The target is a bacterial metal-binding protein, or possibly one domain of it, and the binder is a nanobody of 121 residues.

Target sequence: MHTCSHAVVGCMDFRIQKTVENLLEHLNIHQGTYDRVTCAGGAANVDQLKTHLGLSKKLHDSHTAVLSVHEDCGAGAKKEDLLKAAETARSLGFDPKLFYIKLDGTWEEVKAD

Starting nanobody: QVQLVESGGGLVQAGGSLRLSCAASGYTSSLQIMGWFRQAPGKEREGVAAMNIYNGYPLYADSVKGRFTISRDKGKNTVYLQMDSLKPEDTATYYCAAGLGGSSRWDMDHWGQGTQVTVSS

The two are predicted to dock like this:
């Protein structure tokens, strides 16, 4: 049996990948501890989110989801979409951690109470 | 373990131009943001311009917008600050700075030694 603790879901946009990498390091989430999913719209892509969080839970027993969307997203994702992403993640048994990624290399944590 | 080396400072008359450069060396793989701060005697250090060197996205302080331009050498850890229409108020020590990014765009982890820019009237 092989397991990981986290699933990381974000956009495929080349402009933000370094920022997401630095975010994971800031969160102390290291290589070998997470499944990684990139798709258009990131965590706002409900179908991809459901599919891959479901698989990450089933196959790897992951329980924390790091979910992001980014500014100027070509797929139309907005910061507010993280709230629905959090609901989806919770329904699949994940504790969601939500981040809005900016092009300047910063992030904003989004609270979904 | 990161070294930042500035160059290009000097004395210039008001209305003139200078170009600063900064090269990063050492353990640079985590750096995302490079930029420039300045400090005049008796003043707090303030951010001037910064760039996400990975994607080229620039940031400017309001006081320098339209006069200063930050740029990078793509594929290298080098940034430049083109300073046009210089004013005596721009007189300061200019520091190159670099960092990871994160929750604050001005939160830098590494600093150069500084280069003096003096603008005379």
């Amino acid at each position: 049996m092989h397991t990981c603790s986290h699933a990381v879901v974000g956009c495929m946009d080349f402009r933000i990948q370094k920022t997401v990498e630095n975010l994971l390091e800031h969160l102390n989430i290291h290589q070998g501890t997470y499944d990684r999913v990139t798709c258009a719209g990131g965590a706002a892509n409900v179908d991809q989110l459901k599919t891959h969080l479901g698989l990450s839970k089933k196959l790897h027993d992951s329980h924390t989801a790091v979910l992001s969307v980014h500014e100027d997203c070509g797929a139309g994702a907005k910061k507010e979409d993280l709230l629905k992403a959090a609901e989806t993640a919770r329904s699949l048994g994940f504790d969601p951690k939500l981040f809005y990624i900016k092009l300047d290399g910063t992030w904003e944590e989004v609270k979904a109470d | 373990q990161v070294q930042l080396v500035e160059s290009g400072g000097g004395l210039v008359q008001a209305g003139g131009s200078l170009r600063l450069s900064c090269a990063a060396s050492g353990y640079t793989s985590s750096l995302q943001i490079m930029g420039w701060f300045r400090q005049a005697p008796g003043k707090e250090r303030e951010g001037v311009a910064a760039m996400n060197i990975y994607n080229g996205y620039p940031l400017y302080a309001d006081s320098v917008k339209g006069r200063f331009t930050i740029s990078r050498d793509k594929g290298k850890n080098t940034v430049y600050l083109q300073m046009d229409s210089l004013k005596p108020e721009d007189t300061a020590t200019y520091y190159c700075a670099a960092g990871l990014g994160g929750s604050s765009r001005w939160d830098m982890d590494h600093w150069g030694q500084g280069t003096q820019v003096t603008v005379s009237s």

The site on the target spans a helix (Lys18, Thr19, Asn22, Glu25), a strand (Gly105, Thr106, Trp107) and nearby loops (Arg15, Glu71, Leu103, Asp104). Residues are numbered sequentially along each chain, not by an antibody scheme. All structures and binding effects here are computed predictions, not experimental findings.

Each mutant is made from the running best, initially the starting nanobody, and compared with it.

## Leu100Asn and Arg105Thr

What do Leu100Asn and Arg105Thr do in CDR3? The backbone of Leu100 hydrogen-bonds to target Asn22, and Arg105 forms a salt bridge with target Asp104.

The pair is expected to reduce affinity and is set aside. Asn100 keeps the backbone bond, while Thr105 trades the salt bridge for a hydrogen bond. Either replacement could be responsible.

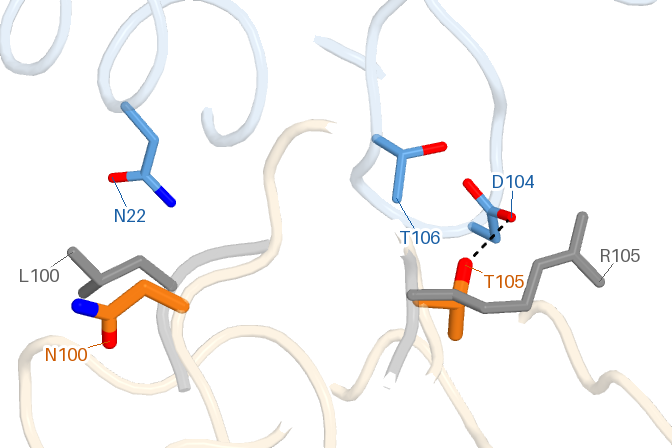
Arg105Thr and Leu100Asn near target Asn22, Asp104 and Thr106, with old side chains gray, new ones orange and target residues blue. Throughout, dashed lines are the polar contacts of just the one model drawn; the text goes by what most predictions agree on, which may be fewer bonds.

## Gln32Leu

How does Gln32Leu fare in CDR1? Gln32 rests against target Lys18 and Thr19, hydrogen-bonding to Thr19's side chain and the backbones of Thr19 and Gly105.

Leucine is expected to enhance affinity, and this mutant becomes the running best. It gives up those bonds but fits against target Lys18, Thr19 and Gly105. Burying a well-shaped nonpolar group here probably pays more than polar bonds that compete with water.

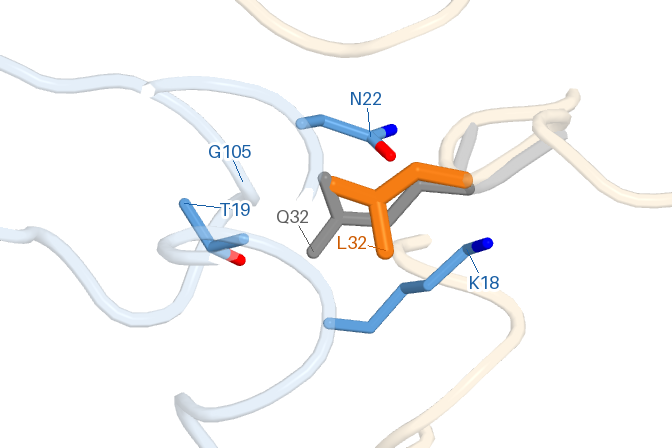
Gln32Leu with target Lys18, Thr19, Asn22 and Gly105.

## Leu31Phe and Leu32Ile

What about Leu31Phe with Leu32Ile? Leu31 only grazes target Lys18, while Leu32 sits against Lys18, Thr19 and Gly105.

Together they are expected to reduce affinity, so both leucines stay. The contacts are unchanged and offer no explanation, though isoleucine's branch near the backbone might fit less comfortably.

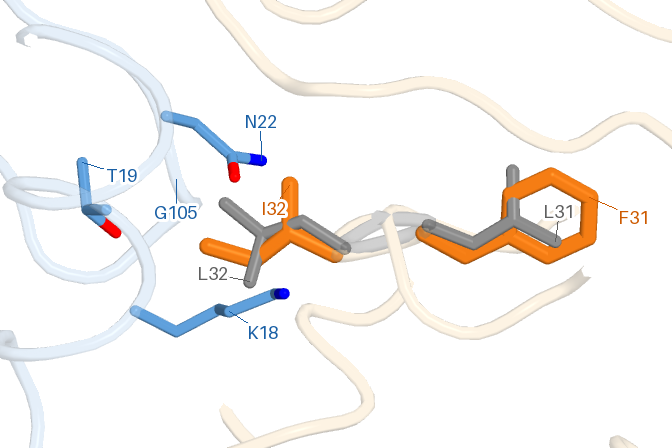
Leu32Ile and Leu31Phe beside target Lys18, Thr19, Asn22 and Gly105.

## Asn52Glu

Does Asn52Glu suit CDR2? Asn52 hydrogen-bonds to the backbone of target Leu103 and lies against Asp104.

A large drop in affinity is expected, and Asn52 stays. Glutamate still touches target Asp104 but loses the bond. It probably suffers both from lacking a hydrogen-bond donor and from placing one negative charge beside another.

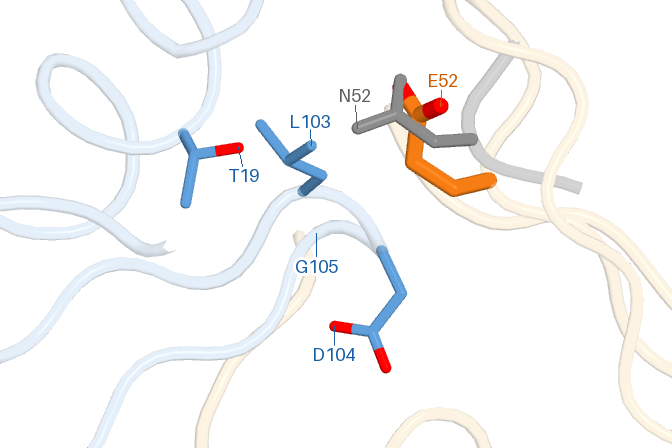
Asn52Glu among target Thr19, Leu103, Asp104 and Gly105.

## Leu59Asn and Gly101Ser

What follows from Leu59Asn and Gly101Ser? Leu59, in CDR2, leans on target Asp104, and Gly101, in CDR3, brushes target Gly105 and Trp107.

This mutant is expected to reduce affinity sharply and is dropped. Ser101 presses on target Trp107, but Asn59 hardly reaches Asp104, and the nanobody's Gly102 loses its backbone bond to target Gly105. Poorer packing or a displaced loop could be the cause.

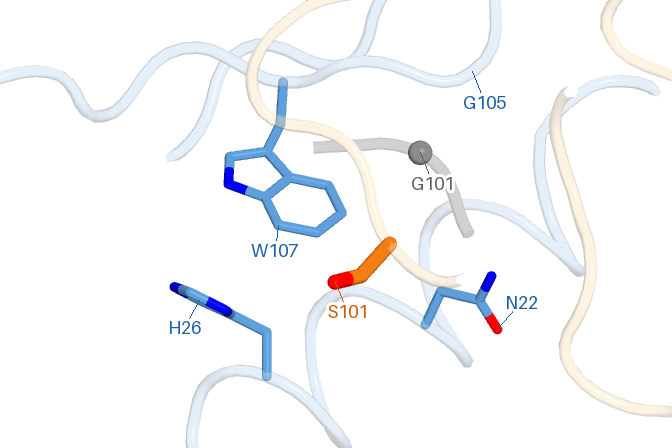
Gly101Ser near target Asn22, His26, Gly105 and Trp107.

## Ser30Arg and Gly102Arg

How do Ser30Arg and Gly102Arg play out? The backbone of Ser30 hydrogen-bonds to target Asn22, while Gly102 pairs backbone to backbone with target Gly105 and Trp107.

The arginines are expected to reduce affinity greatly, and neither is kept. Arg30 loses its bond and only skims the target helix, while Arg102 retains just the bond to Trp107. Long side chains may disturb these close backbone approaches.

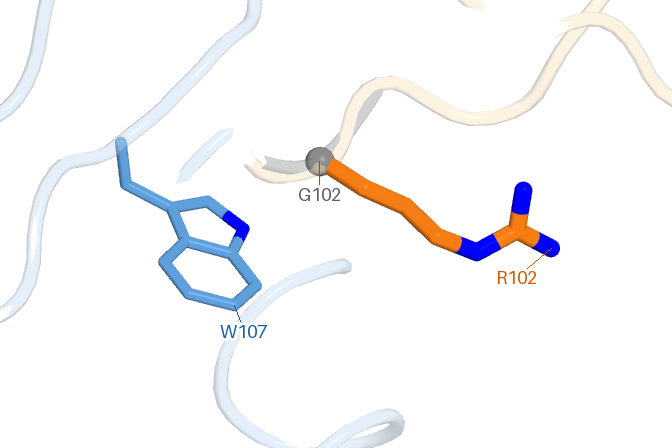
Gly102Arg beside target Trp107.

## Ser29Thr and Leu32Thr

What happens with Ser29Thr and Leu32Thr? Ser29 makes a backbone hydrogen bond to target Lys18, and Leu32 covers Lys18, Thr19 and Gly105.

Lower affinity is expected, so the running best stands. Thr29 keeps its bond, while Thr32 swaps leucine's packing for a hydrogen bond to target Asn22. The lost packing is the likelier cause, though it is not tested alone.

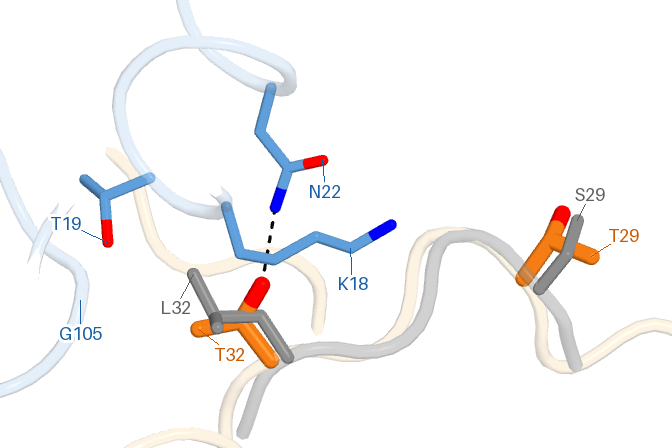
Leu32Thr and Ser29Thr with target Lys18, Thr19, Asn22 and Gly105.

## Tyr57Phe

Does removing a hydroxyl through Tyr57Phe matter? This CDR2 tyrosine lies against target Leu103 and Asp104.

Affinity is expected to stay about the same, and tyrosine is retained. Phenylalanine makes the same contacts, suggesting that the ring does the work.

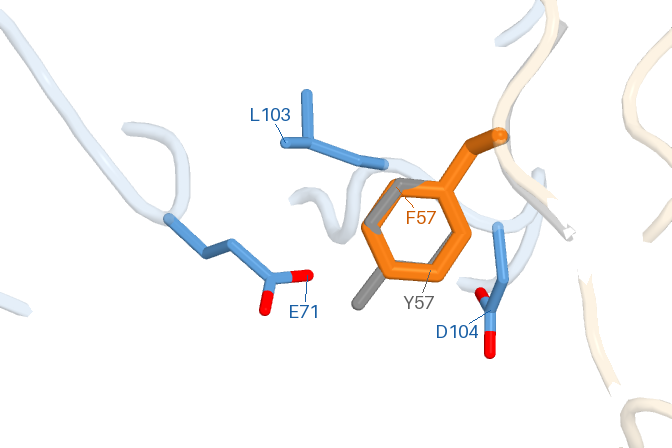
Tyr57Phe near target Glu71, Leu103 and Asp104.

## Leu59Ile and Leu100Arg

What comes of Leu59Ile with Leu100Arg? Leu59 rests on target Asp104, and Leu100 bonds through its backbone to target Asn22.

The combination is expected to enhance affinity, and both replacements enter the running best. Ile59 and Arg100 preserve the old contacts, which leaves the gain unexplained and the credit undivided.

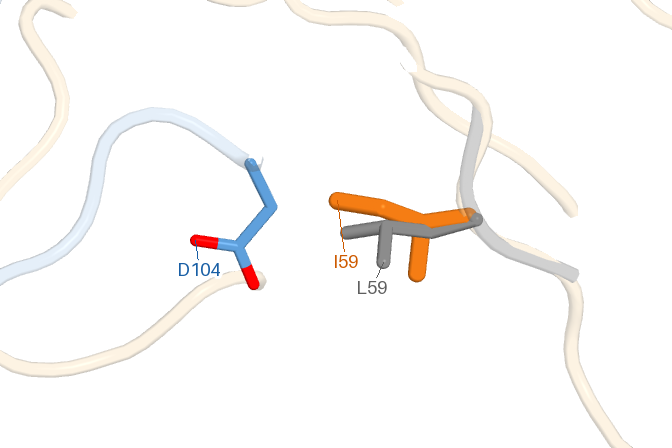
Leu59Ile beside target Asp104.

## Tyr54Leu and Gly102Gln

How do Tyr54Leu and Gly102Gln fare? Tyr54, in CDR2, lies against target Lys18, and Gly102 has backbone bonds to target Gly105 and Trp107.

They are expected to reduce affinity steeply and are discarded. Leu54 still meets target Lys18, but Gln102 loses the bond to Gly105, and the nanobody's Ser30 loses its bond to target Asn22. A side chain at 102 may shift the fit, although the missing ring at 54 could also matter.

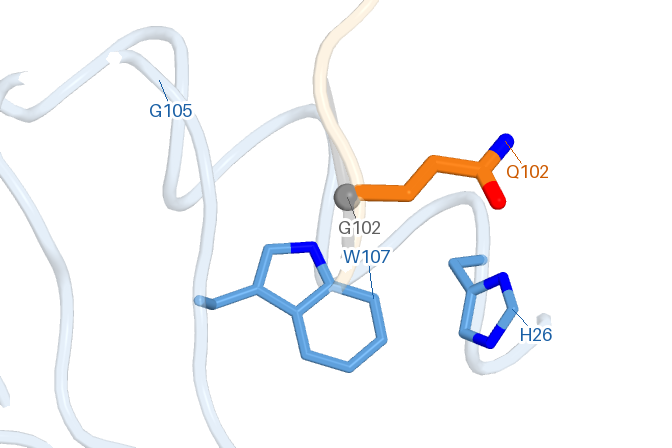
Gly102Gln near target His26, Gly105 and Trp107.

## Asn55His

What does Asn55His do in CDR2? Asn55 hydrogen-bonds to the backbones of target Arg15 and Leu103, and also rests on Arg15.

Histidine is expected to reduce affinity by a wide margin, so Asn55 remains. The ring touches both target residues but bonds only to Leu103. Asparagine's compact amide seems better shaped to bridge the two loops.

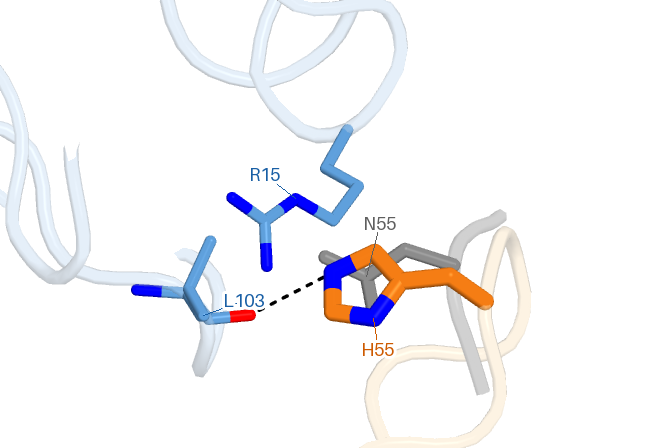
Asn55His with target Arg15 and Leu103.

## Tyr54Trp

How does the bigger ring of Tyr54Trp compare? Tyr54's partner on the target is Lys18.

Little change in affinity is expected, and Tyr54 stays. Tryptophan lies against the same lysine, whose long side chain can probably accommodate either ring.

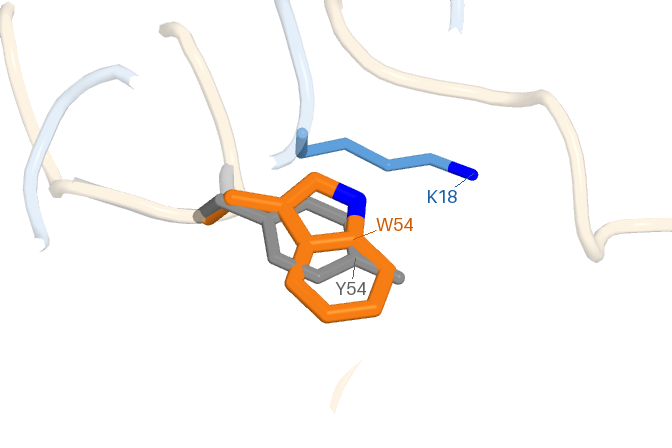
Tyr54Trp beside target Lys18.

## Ile33Phe

What is the effect of Ile33Phe in CDR1? Ile33 sits against target Gly105.

This replacement is expected to reduce affinity substantially and is not kept. Phenylalanine contacts target Asp104 and Thr106 as well as Gly105, but more contact need not mean a better fit. The ring probably crowds the strand.

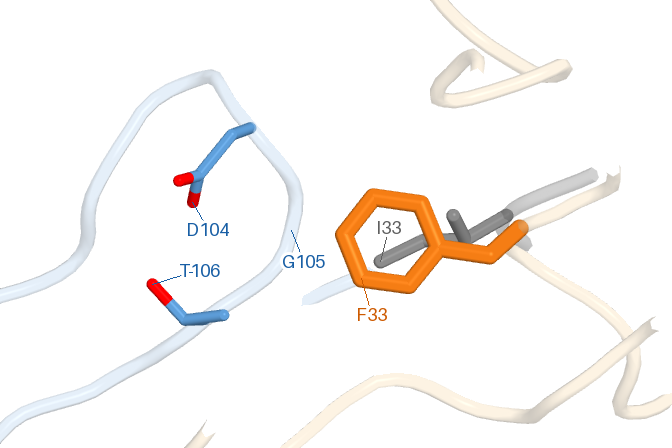
Ile33Phe with target Asp104, Gly105 and Thr106.

## Leu32Arg

What does a charge do in Leu32Arg? Leu32 nestles against target Lys18, Thr19 and Gly105.

Arginine is expected to reduce affinity severely, and leucine stays. No reliable bound arrangement emerges, so contacts cannot be read. A long, positive side chain beside target Lys18 plausibly brings both crowding and repulsion.

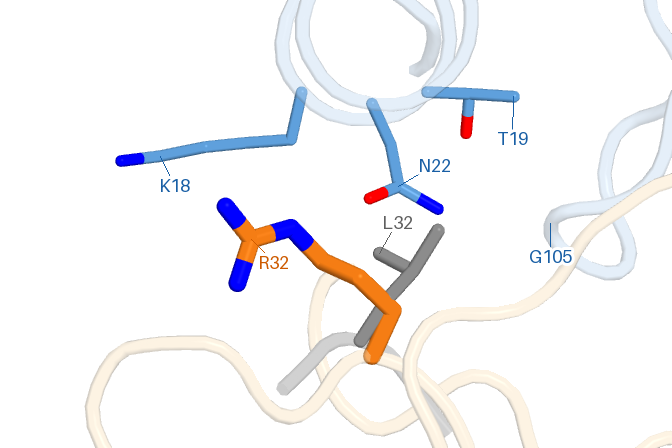
Leu32Arg near target Lys18, Thr19, Asn22 and Gly105.

## Asn52Asp and Arg100His

What about Asn52Asp with Arg100His? Asn52 bonds to the backbone of target Leu103 and touches Asp104, while Arg100's backbone bonds to target Asn22.

Much lower affinity is expected, and the pair is dropped. His100 keeps its bond, but Asp52 makes only glancing contacts, and the nanobody's Ile33 and Ile59 lose their packing. The glutamate result makes another acid at 52 the main suspect.

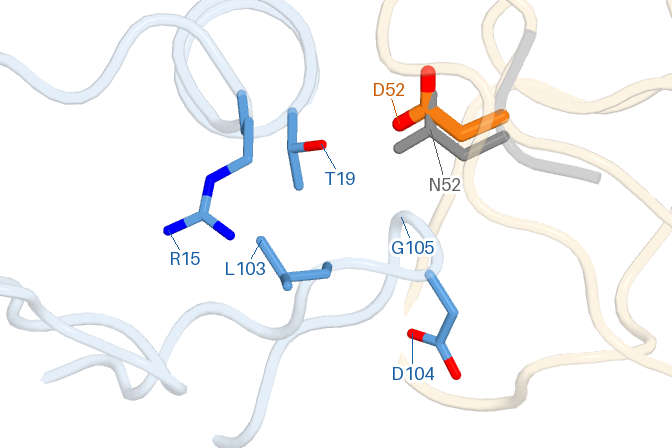
Asn52Asp among target Arg15, Thr19, Leu103, Asp104 and Gly105.

## Asn52Tyr and Tyr54Phe

How does CDR2 respond to Asn52Tyr and Tyr54Phe? Asn52 engages target Leu103 and Asp104, and Tyr54 lies on target Lys18.

The mutant is expected to reduce affinity markedly and is set aside. Its position on the target is too uncertain to assign contacts. Since 54 tolerates another ring, bulk at 52 is the more plausible cause.

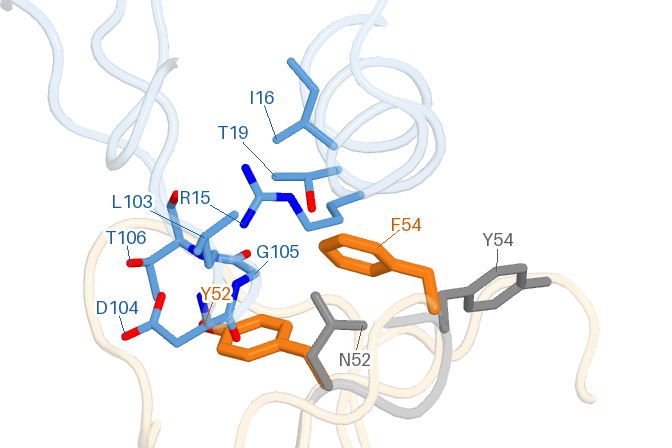
Asn52Tyr and Tyr54Phe, overlaid on the earlier design's pose, near target Arg15, Thr19, Leu103, Asp104 and Gly105.

## Leu32Arg and Tyr57Leu

What happens when Leu32Arg is paired with Tyr57Leu? Leu32 meets target Lys18, Thr19 and Gly105, and Tyr57 covers target Leu103 and Asp104.

A large loss of affinity is expected, and the running best holds. Again no dependable complex is predicted. Arg32 alone does the same, so this says little about leucine at 57.

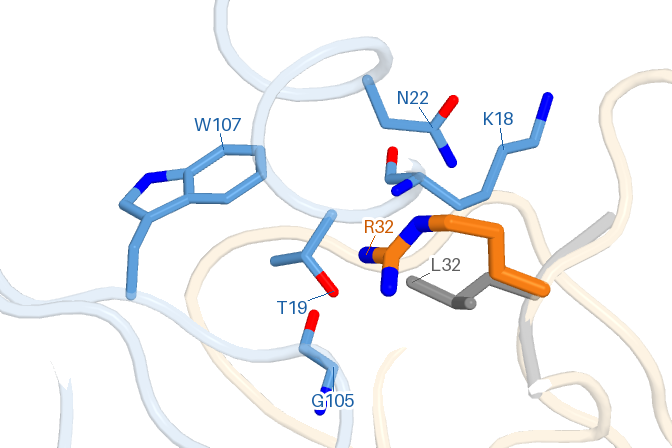
Leu32Arg, overlaid on the earlier design's pose, with target Lys18, Thr19, Asn22, Gly105 and Trp107.

## Ser103Thr and Arg105Pro

What do Ser103Thr and Arg105Pro do in CDR3? Ser103 just brushes target Trp107, and Arg105 forms the salt bridge with target Asp104.

The pair is expected to enhance affinity and becomes the running best. Thr103 lightly touches target Thr106 and Trp107, while Pro105 settles against Asp104 and Thr106. Proline's packing and rigidity may help, though neither replacement is tested alone. The salt bridge is gone, as is the bond from the nanobody's Gly102 to target Gly105, so neither appears essential.

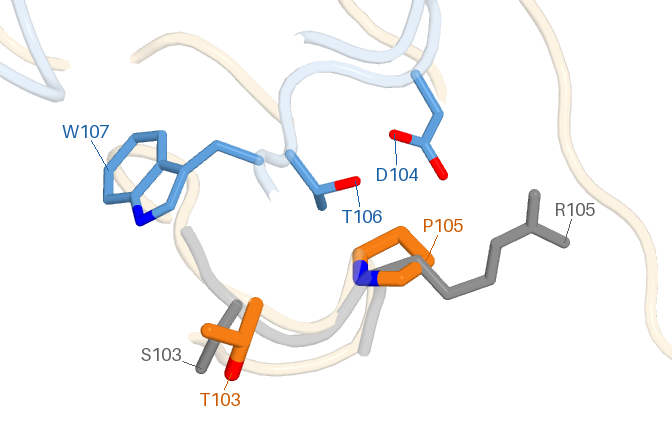
Arg105Pro and Ser103Thr with target Asp104, Thr106 and Trp107.

## The resulting design

The best design overall carries Gln32Leu, Leu59Ile, Leu100Arg, Ser103Thr and Arg105Pro. Its interface is confidently modelled, and it is expected to bind far more tightly than the starting nanobody.

Final nanobody: QVQLVESGGGLVQAGGSLRLSCAASGYTSSLLIMGWFRQAPGKEREGVAAMNIYNGYPIYADSVKGRFTISRDKGKNTVYLQMDSLKPEDTATYYCAAGRGGTSPWDMDHWGQGTQVTVSS

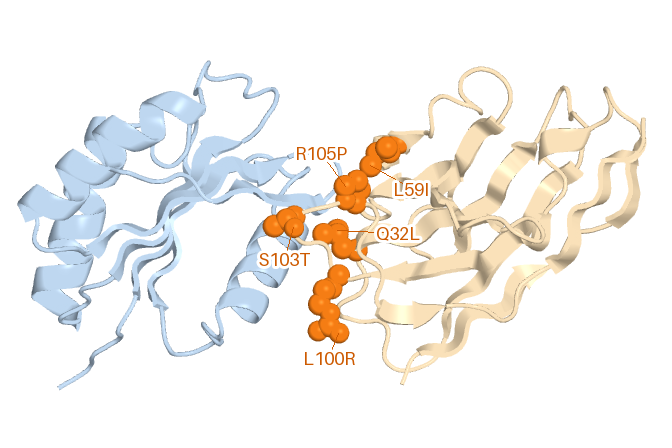
The final complex, with the target pale blue, the nanobody pale orange and side chains that differ from the start as orange spheres.

## What this target wants

The predictions favor compact, nonpolar side chains in CDR1: leucine at 32 against target Lys18, Thr19 and Gly105, and isoleucine at 33 against Gly105. In CDR2 they favor asparagines at 52 and 55 for bonding to the target's loop backbones. Tyrosine or tryptophan serves at 54, over target Lys18, and tyrosine or phenylalanine at 57, over Leu103 and Asp104.

The nanobody's backbone also carries the interface, with 29 bonding to target Lys18, 30 and 100 to Asn22, and 102 to Trp107. Glycine looks safest at 101 and 102, although both are only replaced alongside other residues. Ile59 with Arg100, and Thr103 with Pro105, are favored as pairs.

The predictions argue against arginine at 32, phenylalanine at 33, histidine at 55, and an acid or probably a bulky ring at 52. Overall, they favor a close fit and well-placed bonds to the backbone over added bulk.